# Point mutations in a minibinder against a cyanobacterial globin

## The starting design

The starting design is a helical, 70-residue minibinder directed at a globin from Cyanobacteriota. Every structure here is computed, and whether a mutation helps or hurts binding is a prediction that no measurement has confirmed.

Target sequence: MSLNTELLETSFALLRDHKTEFTQHFYHHLFADYPQVKPLFKETQMDKQAAKLFASLVLVVDNLKKTDTLTHALQGLGTRHVKYGVLPEHYPMVGRTLLKAMAIALDEQWTTEFSEAWAEAYATITEIMLDGLEYPAVILDPESALANSPS

Starting binder sequence: QEKTPKEIYKEIYDNADKYLNGEMSKEELKKKVKAIKDPEVKETIRLSFLLDPLLKEKMSEEELEELFKN

The binder's helix 3 lies against a largely helical target surface that includes Leu59, Ala73 and Arg80. From the following loop, binder Asp52 forms a salt bridge with target Arg80 and a hydrogen bond with target Tyr84. Helix 1 runs past target His72, Gly76 and Lys83, while helix 4 reaches target Lys42, Lys52 and Tyr84. Each design is made from, and compared with, the running best.

## S48Q

Binder Ser48, in helix 3, hydrogen-bonds to target Arg80 and the backbone of Ala73. With glutamine, the modelled interaction gets much weaker, and no reliable pose emerges. The longer side chain probably cannot fit where the small hydroxyl sits.

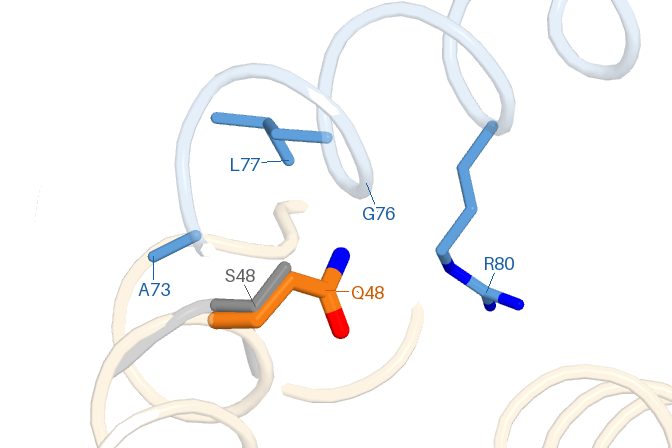
S48Q near target Ala73 and Arg80, with the old side chain gray, the new one orange and target residues blue. The close-ups each come from a single predicted structure, whose polar contacts are dashed; only those that persist from model to model count as bonds in the text.

## L51V

Leu51, in binder helix 3, rests against target Ser56 and Leu59. Valine weakens the modelled interaction sharply and leaves the binder's placement uncertain. Shorter and branched at the β-carbon, it may fail to reach this surface.

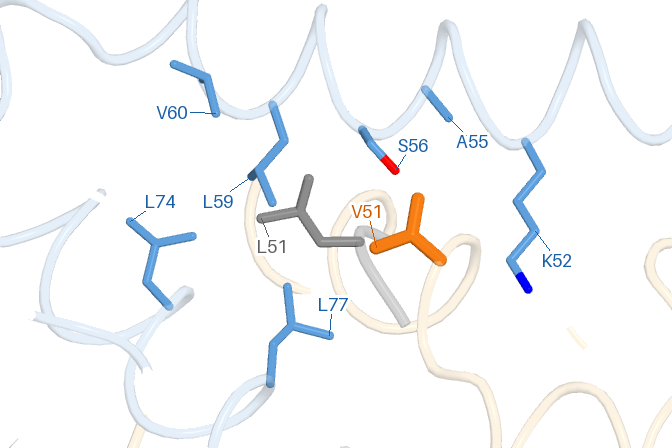
L51V with target Ser56, Leu59 and their neighbours.

## D17Q

Asp17, in binder helix 1, forms a salt bridge with target Lys83. The modelled interaction is weaker with glutamine, which makes no lasting target contact. Binder Leu51 gains a backbone hydrogen bond to target Ser56, but binder Leu20 and Pro53 lose contact with target Tyr84 and His81, respectively. Removing the negative charge is the likely cause.

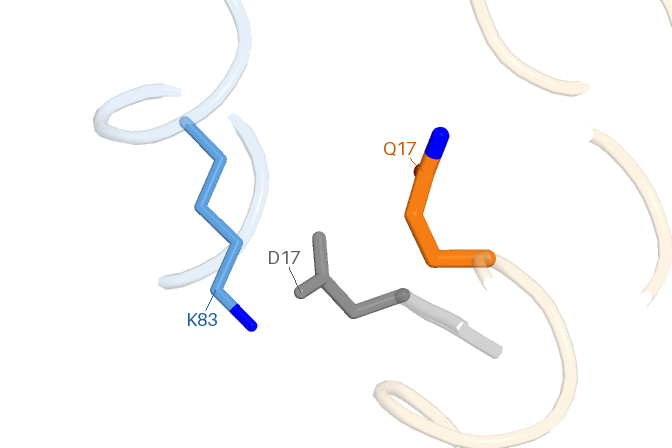
D17Q beside target Lys83.

## D17E

Here the same aspartate facing target Lys83 becomes glutamate. The modelled interaction is essentially unchanged. Glu17 keeps the salt bridge, suggesting that charge matters more than length here.

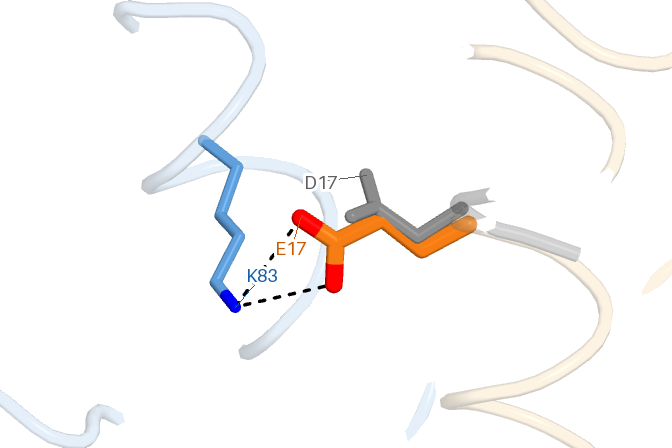
D17E and target Lys83.

## E57K

Glu57, in binder helix 4, touches target Lys42 and hydrogen-bonds to the backbone of Glu43. Reversing its charge makes the modelled interaction far weaker, with no dependable pose. Repulsion from target Lys42 and Lys52 is a plausible reason.

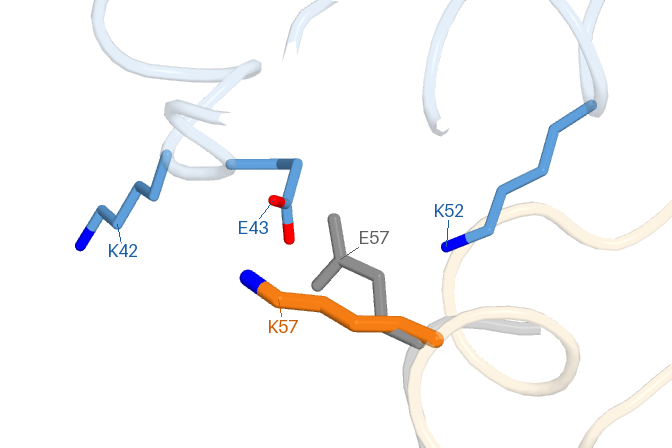
E57K near target Lys42, Glu43 and Lys52.

## E57G

Glycine removes the side chain of binder Glu57, which lies by target Lys42 and Glu43. The modelled interaction holds about level. Gly57 only grazes target Lys52; binder Lys56 gains a hydrogen bond to target Ser56, and binder Asp17 loses its salt bridge. Apparently the glutamate is dispensable, and the trouble with lysine lies in what it adds.

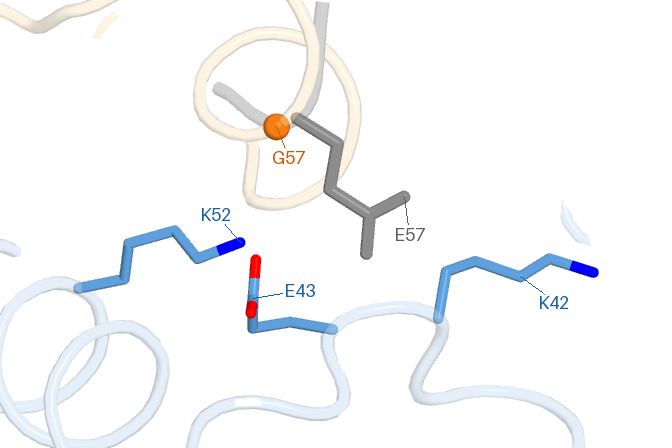
E57G with target Lys42, Glu43 and Lys52.

## P53Y

Pro53, at the start of binder helix 4, contacts target His81. A large weakening of the modelled interaction follows its replacement by tyrosine, and the complex cannot be placed with confidence. The ring may be too bulky, or proline may be needed to shape the backbone beside binder Asp52.

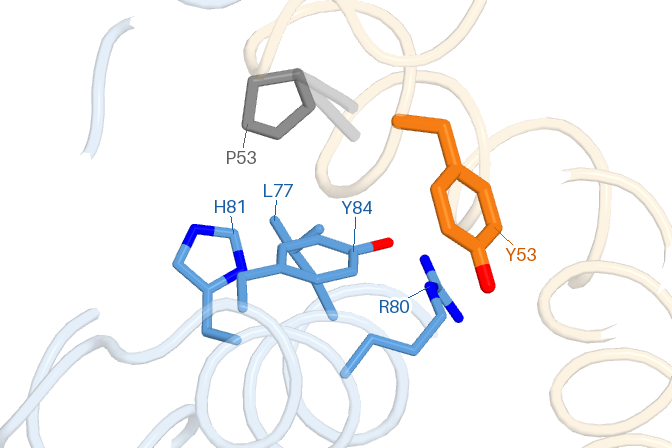
P53Y laid onto the earlier design's pose, near target Leu77, Arg80, His81 and Tyr84.

## Y13Q

Tyr13, in binder helix 1, lies over target Gly76 and Arg80. With glutamine the modelled interaction is much weaker and the pose unresolved. Glycine leaves an open patch on a helix, which a flat ring probably covers better than a flexible amide.

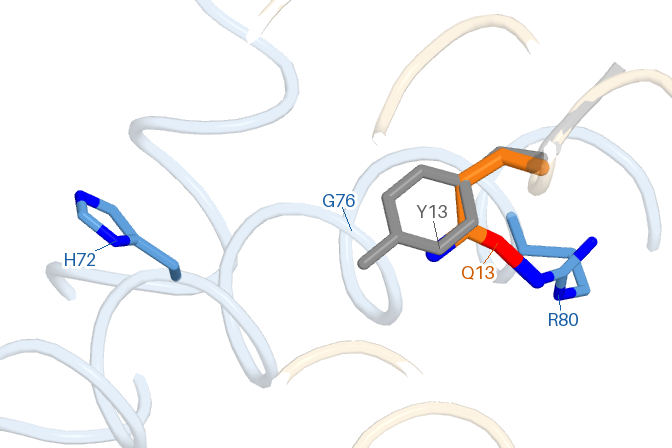
Y13Q near target His72, Gly76 and Arg80.

## L51M

Methionine replaces binder Leu51 against target Ser56 and Leu59. Little changes in the strength of the modelled interaction. Met51 keeps those contacts and extends to target Ala73 and Leu74. Taken with valine, this suggests that the site needs enough hydrophobic reach but does not reward more.

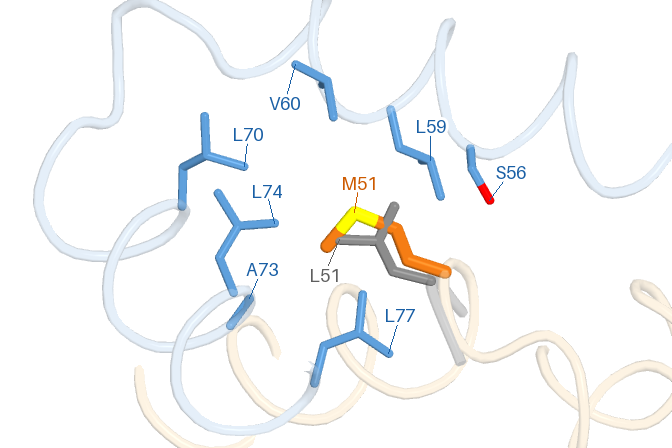
L51M among target Ser56, Leu59, Ala73 and Leu74.

## L54V

Leu54, in binder helix 4, leans on target Tyr84. With valine the modelled interaction gets stronger, and this design becomes the running best. Val54 still touches Tyr84, while binder Phe49 now meets target Arg80. The smaller side chain may let the neighbouring surfaces settle together.

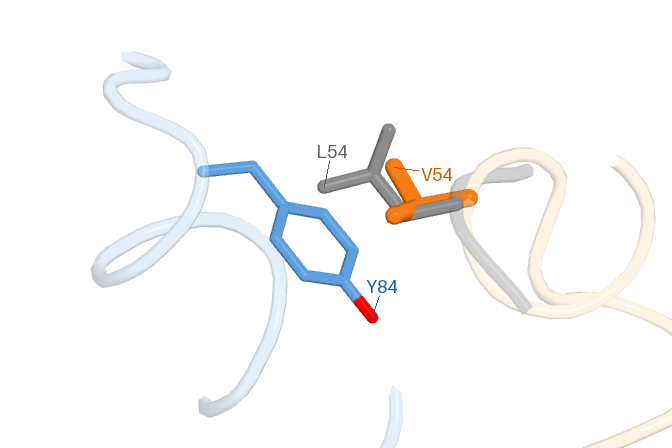
L54V beside target Tyr84.

## L47I

In the L54V background, helix 3 residue Leu47 contacts target Leu59, Asn63, Thr69, Leu70 and Ala73. Isoleucine leaves the modelled interaction about as strong, and leucine stays. Ile47 loses Thr69 and Leu70, but binder Leu50 meets target Leu59, and binder Leu51 reaches target Val60 and Leu77. These shifts may offset one another.

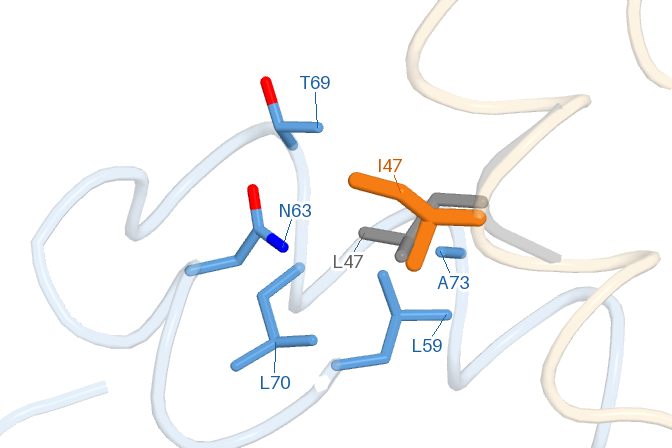
L47I with target Leu59, Asn63, Thr69, Leu70 and Ala73.

## L50M

In the running best, Leu50 of helix 3 only brushes target Leu59. Methionine makes no appreciable difference to the modelled interaction. Its contact is equally faint, as fits a peripheral position.

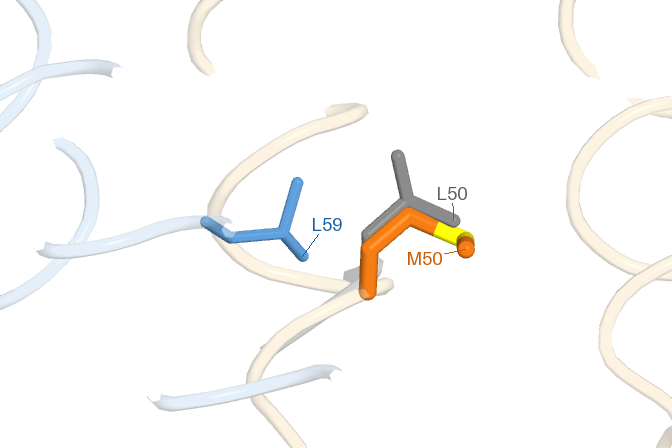
L50M near target Leu59.

## F49I

Phe49, in binder helix 3, sits against target Arg80. The modelled interaction becomes far weaker with isoleucine. Ile49 has no persistent target contact, although binder Leu50 now meets target Leu59. An aromatic ring can associate with arginine's flat, charged end, which isoleucine probably cannot imitate.

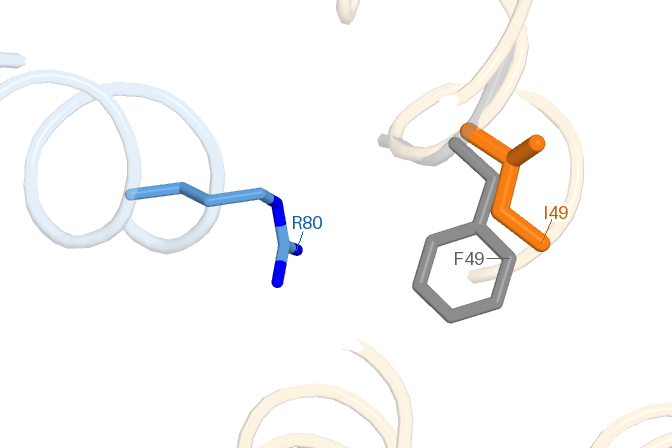
F49I beside target Arg80.

## S48I

Binder Ser48 now hydrogen-bonds to target Arg80 and the backbones of Ala73 and Leu77. Isoleucine greatly weakens the modelled interaction. Ile48 touches Ala73 but makes none of these bonds. Neighbouring contacts rearrange: binder Phe49 leaves target Arg80, for example, and binder Asp17 forms a salt bridge with it. As with glutamine, added bulk and the missing hydroxyl are likely responsible.

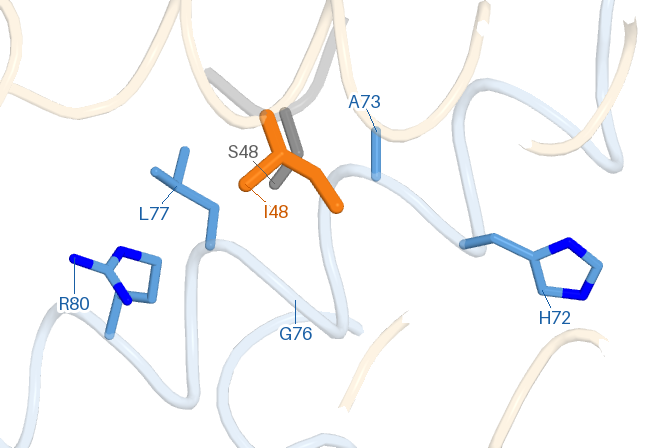
S48I among target Ala73, Leu77 and Arg80.

## L55F

Leu55, in binder helix 4, makes only glancing contact with target Arg80 and Tyr84. Phenylalanine strengthens the modelled interaction, making L54V/L55F the running best. Phe55 merely skims Tyr84, while binder Tyr13 gains a hydrogen bond to the backbone of target His72. The ring's own target contacts do not explain the gain, which may arise from packing within the binder.

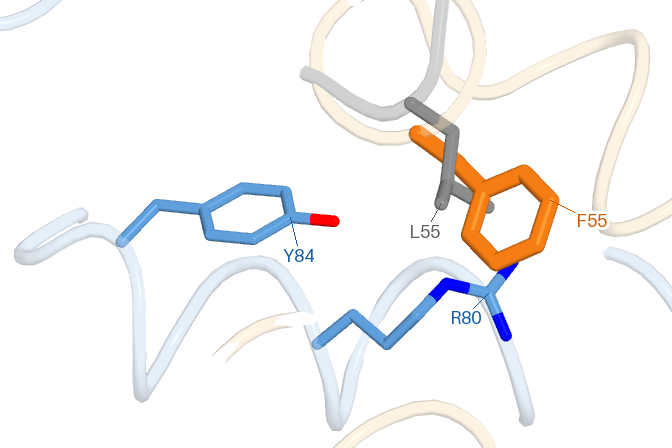
L55F near target Arg80 and Tyr84.

## L20R

Leu20, in binder helix 1, makes a hydrophobic contact with target Tyr84. Arginine leaves the modelled interaction much weaker, without a trustworthy pose. It probably disturbs that contact while bringing positive charge near target Arg80.

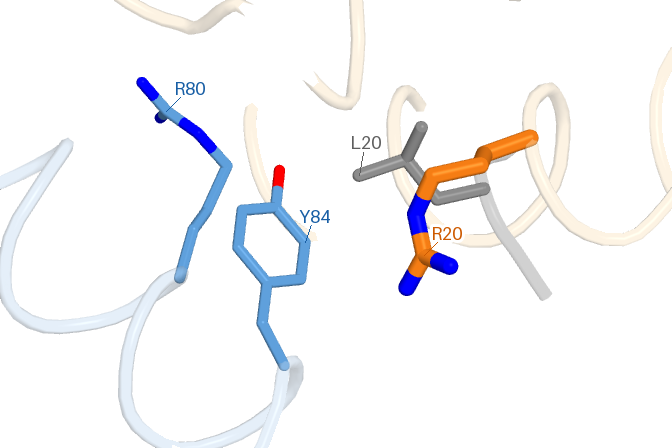
L20R with target Arg80 and Tyr84.

## F49V

Valine replaces binder Phe49, whose ring lies against target Arg80. The modelled interaction weakens substantially. Val49 scarcely reaches Arg80, although binder Leu47 gains contact with target Thr69. Both valine and isoleucine lack the ring and are β-branched, which suits helices poorly, so either feature could contribute.

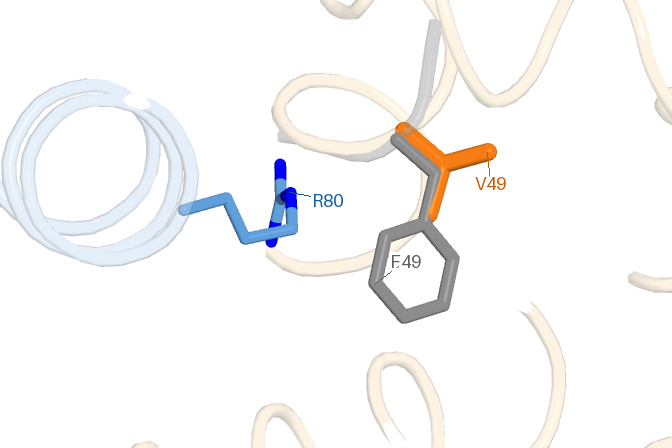
F49V beside target Arg80.

## The final design

The best design overall is L54V/L55F. Its modelled interaction is far stronger than that of the starting design, and its interface is predicted with confidence.

Final binder sequence: QEKTPKEIYKEIYDNADKYLNGEMSKEELKKKVKAIKDPEVKETIRLSFLLDPVFKEKMSEEELEELFKN

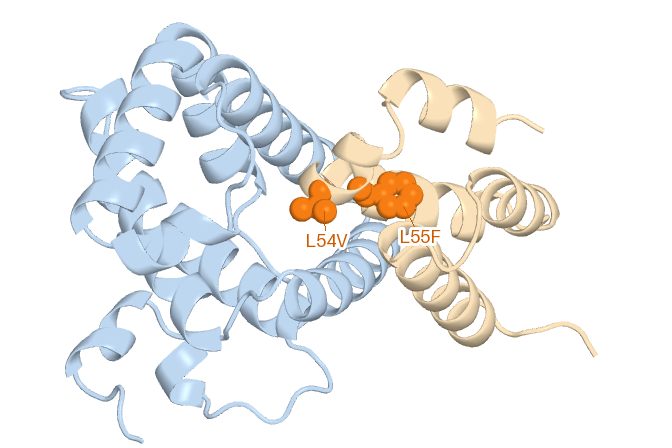
The final complex, with the target pale blue, the binder pale orange and the side chains that differ from the start as orange spheres.

## What this target favors

The predictions favor a binder organized around target Arg80, with a small hydroxyl at binder position 48 and aromatic rings at 49 and, over nearby target Gly76, at 13. Binder Asp52 also pairs with Arg80, though its importance is untested. The patch around target Leu59 suits leucine or isoleucine at 47 and leucine or methionine at 51.

Near target Tyr84, the preferred binder residues are Leu20, Pro53, Val54 and Phe55, the last two apparently helping indirectly. An acid at 17 is favored, although its salt bridge with target Lys83 is absent from the final model. Position 50 accepts methionine, and 57 accepts glycine.

The predictions argue against bulk at 48, tyrosine at 53, glutamine at 13 or 17, valine at 51, valine or isoleucine at 49, and positive charge at 20 or 57, where the target already presents basic side chains.